Side-chain recognition at an Agromyces AbiEi domain protein

A leucine projects from a loop near the amino terminus of the target, an AbiEi antitoxin C-terminal domain-containing protein from Agromyces. Beside it lie exposed backbone, further hydrophobic residues and several acidic side chains. A 68-residue helical minibinder is modeled against this site. All structures and effects on binding are computed estimates, untested by experiment.

Target sequence: MARLPAVLRTDDLPLPELCAARLDGELMAIGGGWCPVDEPDLPALRAAAVAPVSPGRLIVERRSAAWVHGALPAPPAVAEYCIPYADRGSSWIDPSCIVREVVIEAAEVVEIGGIRCTTPTRTGFDLLRDAEADDAEVAWVVGALLETTPGLDERLRTRVAAAHRLPHKSRALARLEAAVRQPSLTR

Starting binder: PLPYSEEAAKRLARHDIRNIVAVLADPGSSPQERRRAELYLRLLRPFAARYGLDAFLERERERERRRH

Here is the predicted structure of the unmutated complex.
């Protein structure tokens, strides 16, 4: 381990020792790794848990970013990343994760615990326009992002409106309106 | 994930021991870093004892004391 990371993997300790420590109550599972049970559950820990194996060019996005931002109770089973179109083909891609090549501006990326992640606005925008995702699921996740991020609803309306050639723009707006109207009593 | 082997595990453990000892010996280490180092050392001790790394651990502690 370079410094002492908050999230351990098999490159840090052998798998039998990680499993034994979890059974002994010293570590708990988080994302694709293990962390001490007393680590604060904050965005930096979550970012470390979904960090790509080949850091530097990959950016945590969509449901993985929503989890990092505190909008989900658990990370998605398959980590989701994007890579700027200009950087495509520059990193080895882990077949156990999803990587999209995207157009993304520097202002849409934040660094959390040394890990590059989409901003809440870009995260919400990407979720709203995900054609393969279920409408109710998207509305739920975006609604949770709205609760953790003041003013995000106005920023998302602006971002969707500014997207001149967004496929299924009316669907994205409908998802946003559903997200705004959701009850938040169980979050 | 790479196949497990005892020699790879020993190399990993020696690397981990160096990092852990460096953090514990460094007065600039944060309380969080120090707590992690103490935990991770505790997790490694049974492995270190089993594979003859206790002497390496003590040598690393001595080296770090001399540096600080």
């Amino acid at each position: 381990m370079a410094r002492l990371p908050a999230v351990l993997r098999t490159d840090d300790l052998p798998l039998p020792e990680l499993c034994a420590a979890r059974l002994d109550g010293e570590l708990m599972a988080i994302g694709g790794g293990w962390c001490p049970v007393d680590e604060p559950d904050l965005p930096a820990l979550r970012a470390a848990a979904v960090a790509p194996v080949s850091p530097g060019r990959l950016i945590v996005e969509r449901r993985s970013a929503a989890w990092v931002h505190g909008a989900l109770p658990a990370p998605p089973a398959v980590a989701e990343y994007c890579i700027p179109y200009a950087d495509r083909g520059s990193s080895w891609i882990d077949p156990s994760c999803i990587v999209r090549e995207v157009v993304i501006e520097a202002a849409e990326v934040v660094e959390i615990g040394g890990i590059r992640c989409t901003t809440p606005t870009r995260t919400g925008f990407d979720l709203l326009r995900d054609a393969e995702a279920d409408d109710a699921e998207v509305a739920w996740v975006v609604g949770a992002l709205l609760e953790t991020t003041p003013g995000l609803d106005e920023r998302l309306r602006t971002r969707v409106a500014a997207a001149h050639r967004l496929p299924h723009k009316s669907r994205a707006l409908a998802r946003l309106e559903a997200a705004v109207r959701q009850p938040s009593l169980t979050r | 994930p790479l196949p497990y082997s005892e020699e790879a595990a020993k190399r990993l453990a020696r690397h981990d021991i160096r990092n852990i000892v460096a953090v514990l010996a460094d007065p600039g280490s944060s309380p969080q870093e120090r707590r992690r180092a103490e935990l991770y050392l505790r997790l490694l001790r049974p492995f270190a004892a089993r594979y003859g790394l206790d002497a390496f651990l003590e040598r690393e502690r001595e080296r770090e004391r001399r540096r600080h």

Each mutant is compared with its parent, the best design so far, and every replacement is in the binder.

Under R36N, predicted affinity falls sharply, and the mutant has no reliable docked structure. In the parent, R36 reaches from the binder's second helix to hydrogen-bond with the backbone of target L4, lie against L4 and A6, and form a salt bridge with E39. Asparagine probably lacks both the reach and the charge for this role.

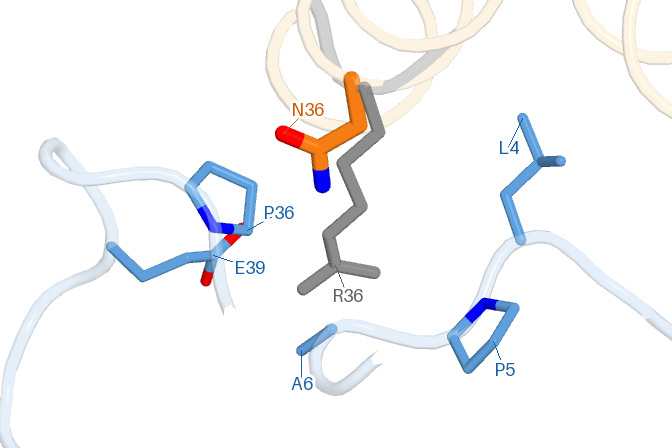
R36N is shown near target L4, A6 and E39, with the old side chain gray, the new one orange and target residues blue. Dashes in these pictures mark polar contacts in a single prediction; the text counts only contacts that most of the models share.

With L43I in place, modeled binding is stronger than for the parent. Isoleucine keeps the leucine's contacts with target A21, E26 and L27 and gives up L13, while binder F47 gains contact with target E17. Branching closer to the backbone may seat this helix better. The mutant becomes the parent.

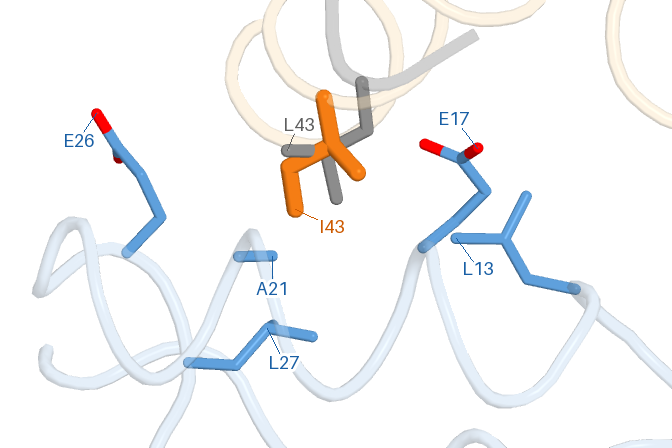
L43I is shown with target L13, A21, E26 and L27.

In terms of predicted binding, R35K is neither a gain nor a loss. Arginine only grazes target D38, whereas lysine forms a salt bridge with it. Both are positive, so the new pairing may add little. The parent is retained.

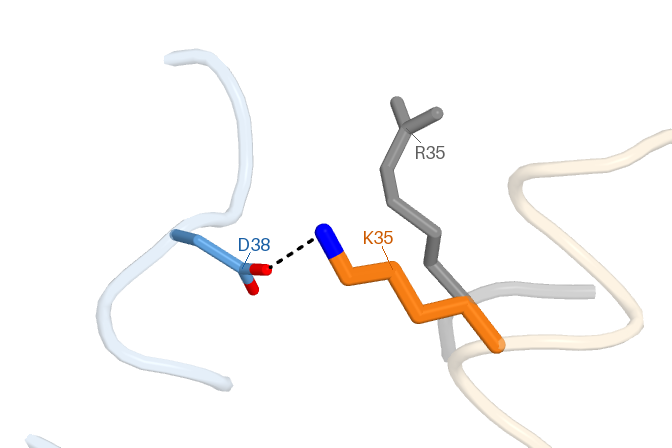
R35K is shown beside target D38.

A25S appears inconsequential for computed binding and is not kept. At this position in the binder's first helix, neither alanine nor serine makes lasting contact with the target, so the added hydroxyl has no evident partner there.

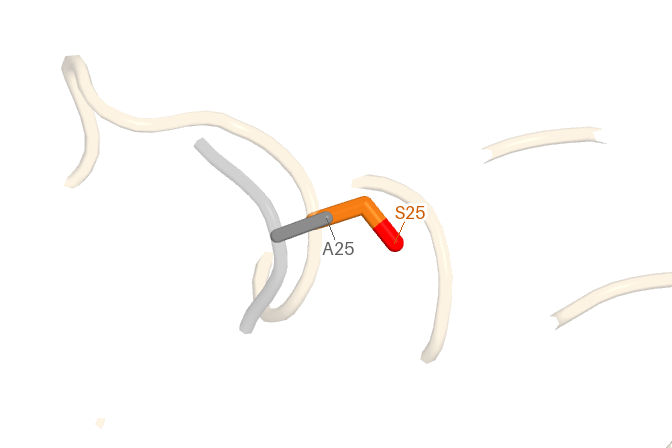
A25S is shown with no target residue close enough to draw.

When introduced into the parent, L12V has essentially no effect on predicted binding. The shorter valine, in the first helix, keeps target D11 and D12 but loses L13 and P14, and binder F47 also leaves L13. Binder D16, I43 and L44 gain contacts with target L13, E17 and P14, respectively, which may compensate. Leucine stays.

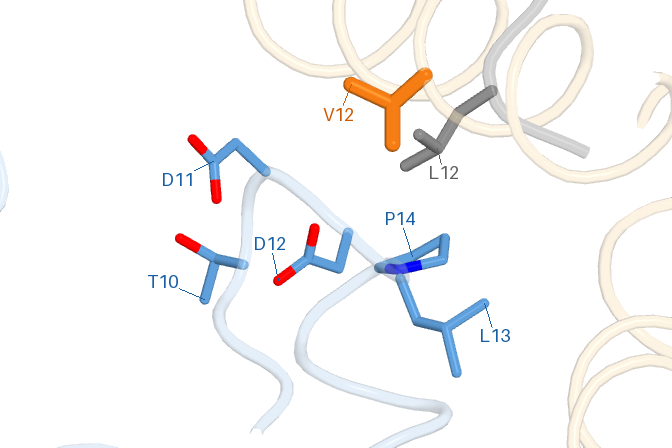
L12V is shown along target D11, D12, L13 and P14.

For this binder, Y4V with Y40N greatly hinders modeled binding, leaving no dependable pose. The parent's Y4, in a loop, rests against target P14. Its Y40, in the second helix, touches target L4, L8 and P36 and hydrogen-bonds to the P5 backbone. Losing the rings plausibly removes much buried surface, but the pair cannot show which replacement matters more.

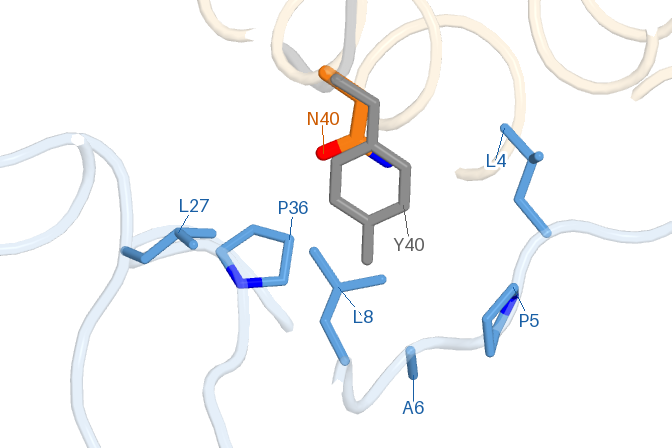
Y40N is shown among target L4, P5, L8 and P36.

Under P3L with A37K, expected affinity drops steeply, and no convincing complex emerges. Binder P3 has no persistent target contact, and A37 only brushes target L4. A long, charged lysine might crowd that leucine, but these sparse contacts do not explain the loss or assign it to either replacement.

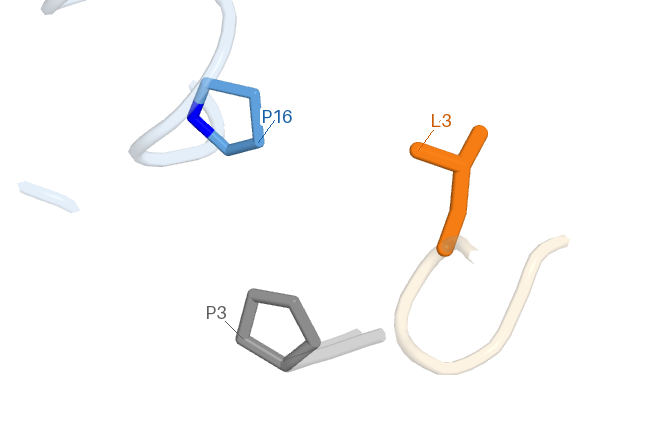
P3L is shown near target P16.

With R36Q and I43R in place, predicted binding is far weaker than for the parent, and the docking is uncertain. Glutamine cannot reproduce the salt bridge from R36 to target E39, while arginine brings a bulky, charged group to where I43 meets target A21 and L27. Either could be responsible.

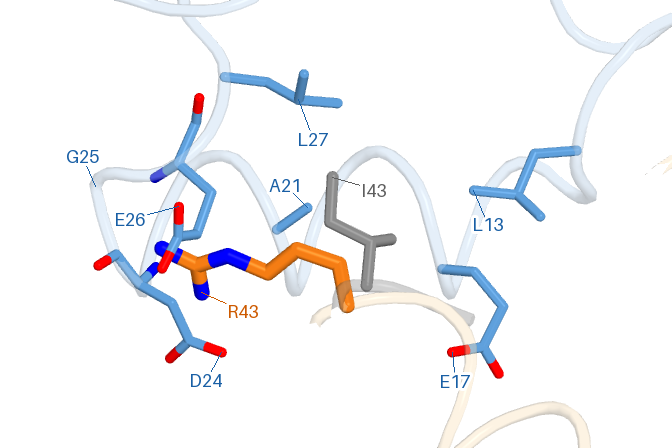
I43R is shown near target A21, E26 and L27.

In terms of computed binding, R35L is a large step backward, with no trustworthy pose. The arginine's glancing contact with target D38 does not account for so great an effect. Since lysine is tolerated, positive charge or polarity near this acidic loop may matter more than any particular bond.

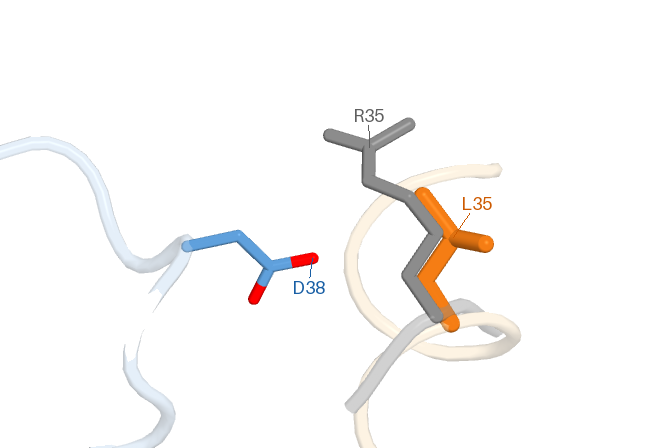
R35L is shown beside target D38.

P3K seems to leave predicted binding unchanged and is set aside. Like proline, lysine in this binder loop makes no regular contact with the target. Binder I20 loses touch with target L4, at no apparent net cost.

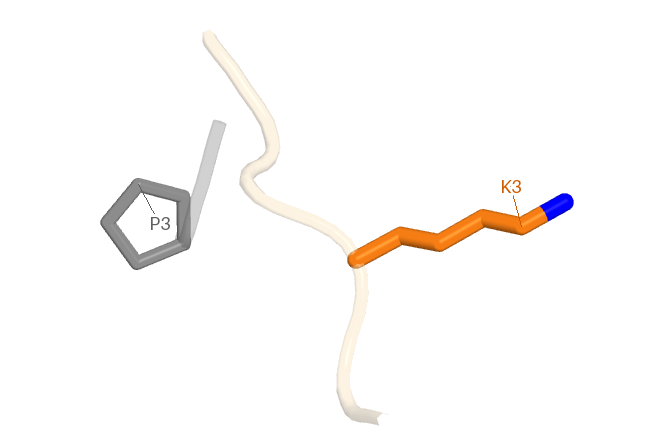
P3K is shown without target residues, none being close enough.

When introduced into the parent, R36Y severely impairs modeled binding, and the binder finds no credible placement. Tyrosine is large and can donate a hydrogen bond, but it is rigid and uncharged. As with asparagine, the likely problem is that it cannot serve both the L4 backbone and the E39 carboxylate of the target.

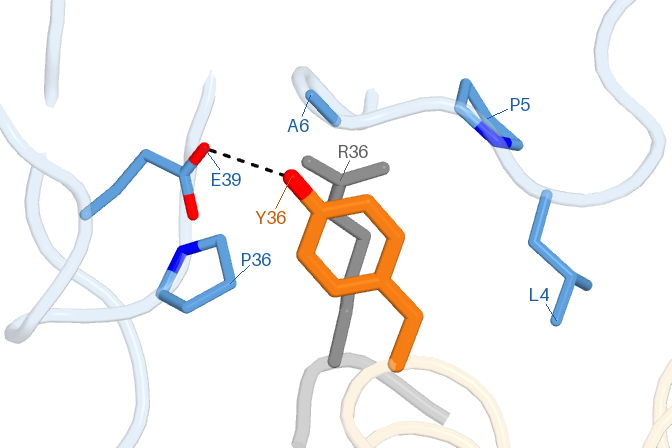
R36Y is shown with target L4, A6 and E39.

For this binder, I43M hinders predicted binding, so isoleucine stays. Methionine still meets target A21 and L27 but loses E26, and binder I20 comes away from target L4. Hydrophobicity alone seems insufficient here: a flexible, unbranched chain may fit less snugly than a compact, branched one.

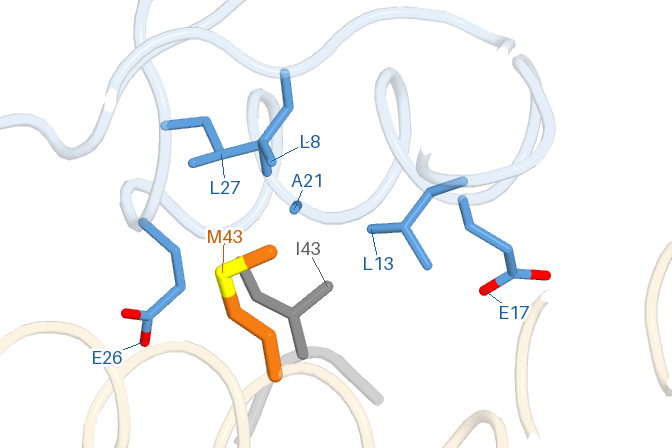
I43M is shown with target A21, E26 and L27.

Under P3E with F47I, computed affinity rises. Binder position 3 remains without a stable target contact. In the second helix, F47 lies against target L13, P14 and E17, whereas I47 keeps only E17. Reduced bulk might let neighboring side chains settle, but the contacts do not explain the gain, and neither replacement is isolated. Both pass into the new parent.

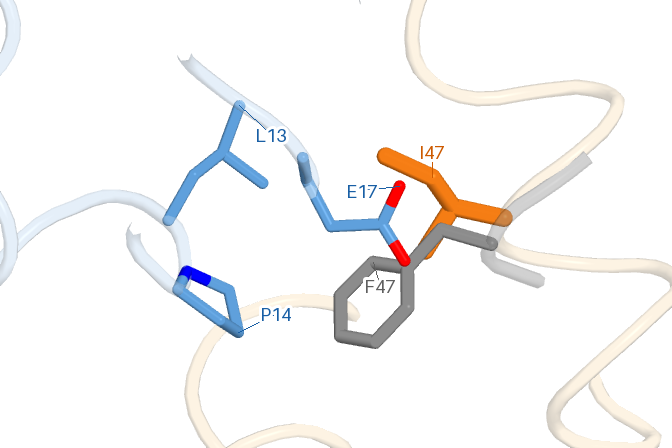
F47I is shown near target L13, P14 and E17.

With Y40D and I43F in place, modeled binding is much weaker, and no well-defined complex forms. Aspartate puts a charge where the tyrosine ring meets target L4, L8 and P36. Phenylalanine may be too large for the space I43 occupies by target A21 and L27. Their separate effects are unknown.

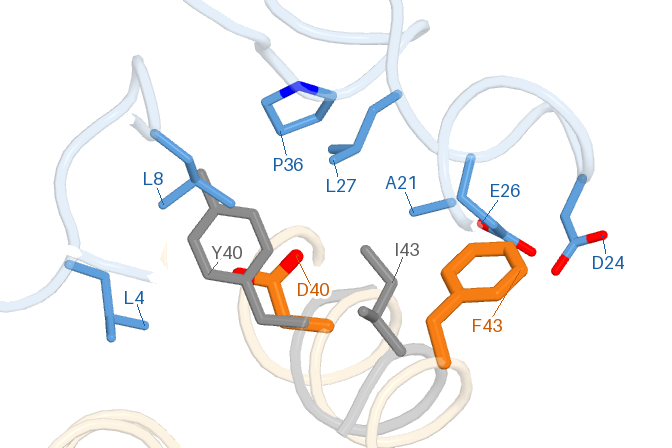
Y40D and I43F are shown with target L4, L8, A21, L27 and P36.

In terms of predicted binding, N19D with E33N is a step backward, and neither is kept. Binder position 19 only skims the target's amino-terminal loop, before and after. N33 lacks the salt bridge that E33 makes with target R3 and merely grazes that loop, while binder V23 gains contact with target A2. The lost charge pair is a plausible cause, although D19 may contribute.

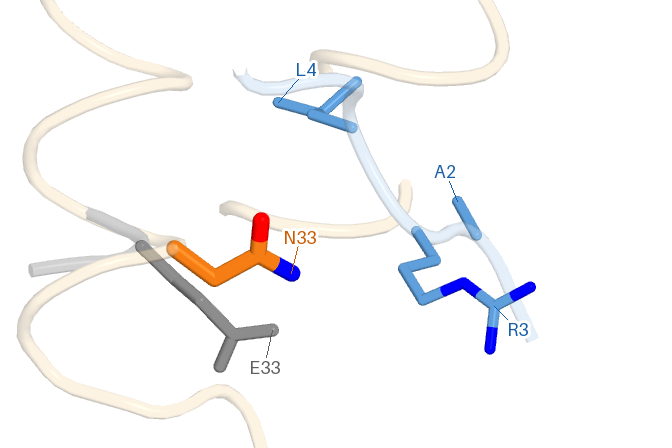
E33N is shown beside target A2, R3 and L4.

Y40F appears highly unfavorable to computed binding, yielding no reliable pose. Phenylalanine retains the ring that lies against target L4, L8 and P36 in the parent, and lacks only the hydroxyl. This suggests that the hydrogen bond to the backbone of target P5 is central to positioning the binder.

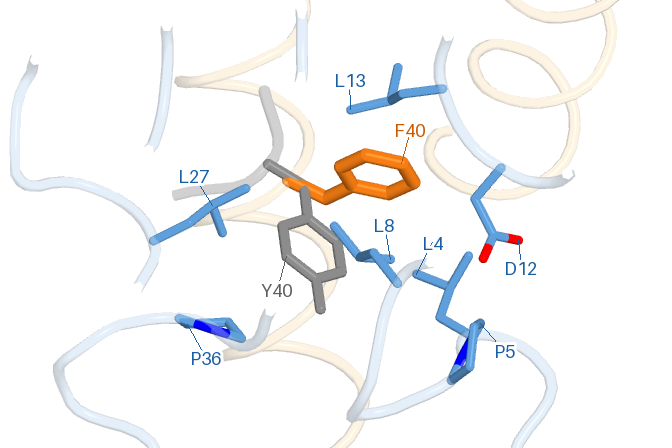
Y40F is shown among target L4, P5, L8 and P36.

When introduced into the parent, D16Q improves predicted binding and is kept. Aspartate, in the first helix, hardly reaches target D12 and L13. Glutamine rests against both and hydrogen-bonds to the D12 backbone. Binder Y4 and Y51 gain hydrogen bonds to the target's T10 backbone and E17, respectively, while binder L12 loses target D11. The longer, neutral amide probably supplies a donor while relieving repulsion from target D12.

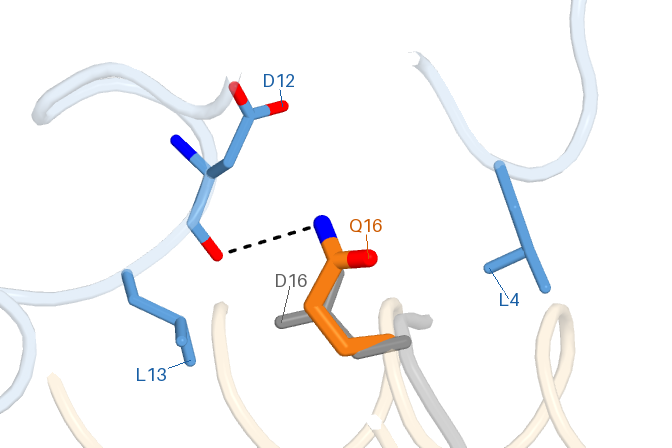
D16Q is shown with target L4, D12 and L13.

The best design overall carries P3E, D16Q, L43I and F47I. It is predicted to bind far better than the starting binder, with a confidently modeled interface.

Final binder: PLEYSEEAAKRLARHQIRNIVAVLADPGSSPQERRRAELYLRILRPIAARYGLDAFLERERERERRRH

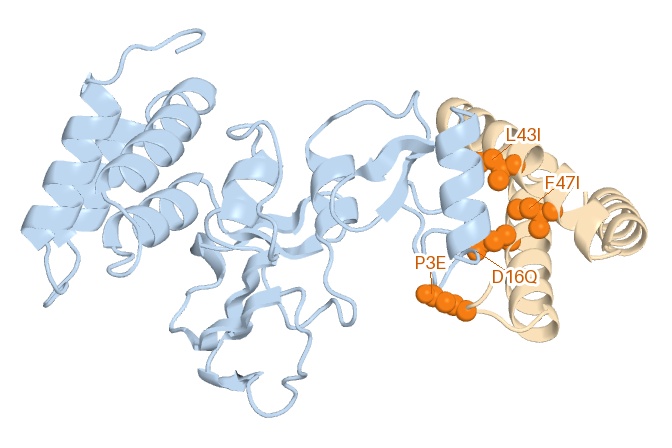
The final complex shows the target in pale blue, the binder in pale orange and side chains that differ from the start as orange spheres.

The predictions favor a binder that surrounds target L4 and hydrogen-bonds to exposed loop backbone. Binder position 36 calls for arginine, which links the L4 backbone to target E39. Position 40 calls for tyrosine, with its ring against target L4, L8 and P36 and its hydroxyl available to the P5 backbone. Compact isoleucine is preferred at binder position 43, beside target A21 and L27, and glutamine at 16, beside target D12. Isoleucine at 47 is supported only in combination with P3E.

Around this center, the models favor complementary charge: arginine or lysine at binder position 35 near target D38 and, less certainly, glutamate at 33 opposite target R3. Binder R42 and R50 pair with target E26 and E17, although neither is varied here. Binder positions 3, 12 and 25 tolerate the single replacements tried. The predictions argue against neutral residues at 36, loss of the hydroxyl at 40, leucine at 35, methionine at 43 and aspartate at 16.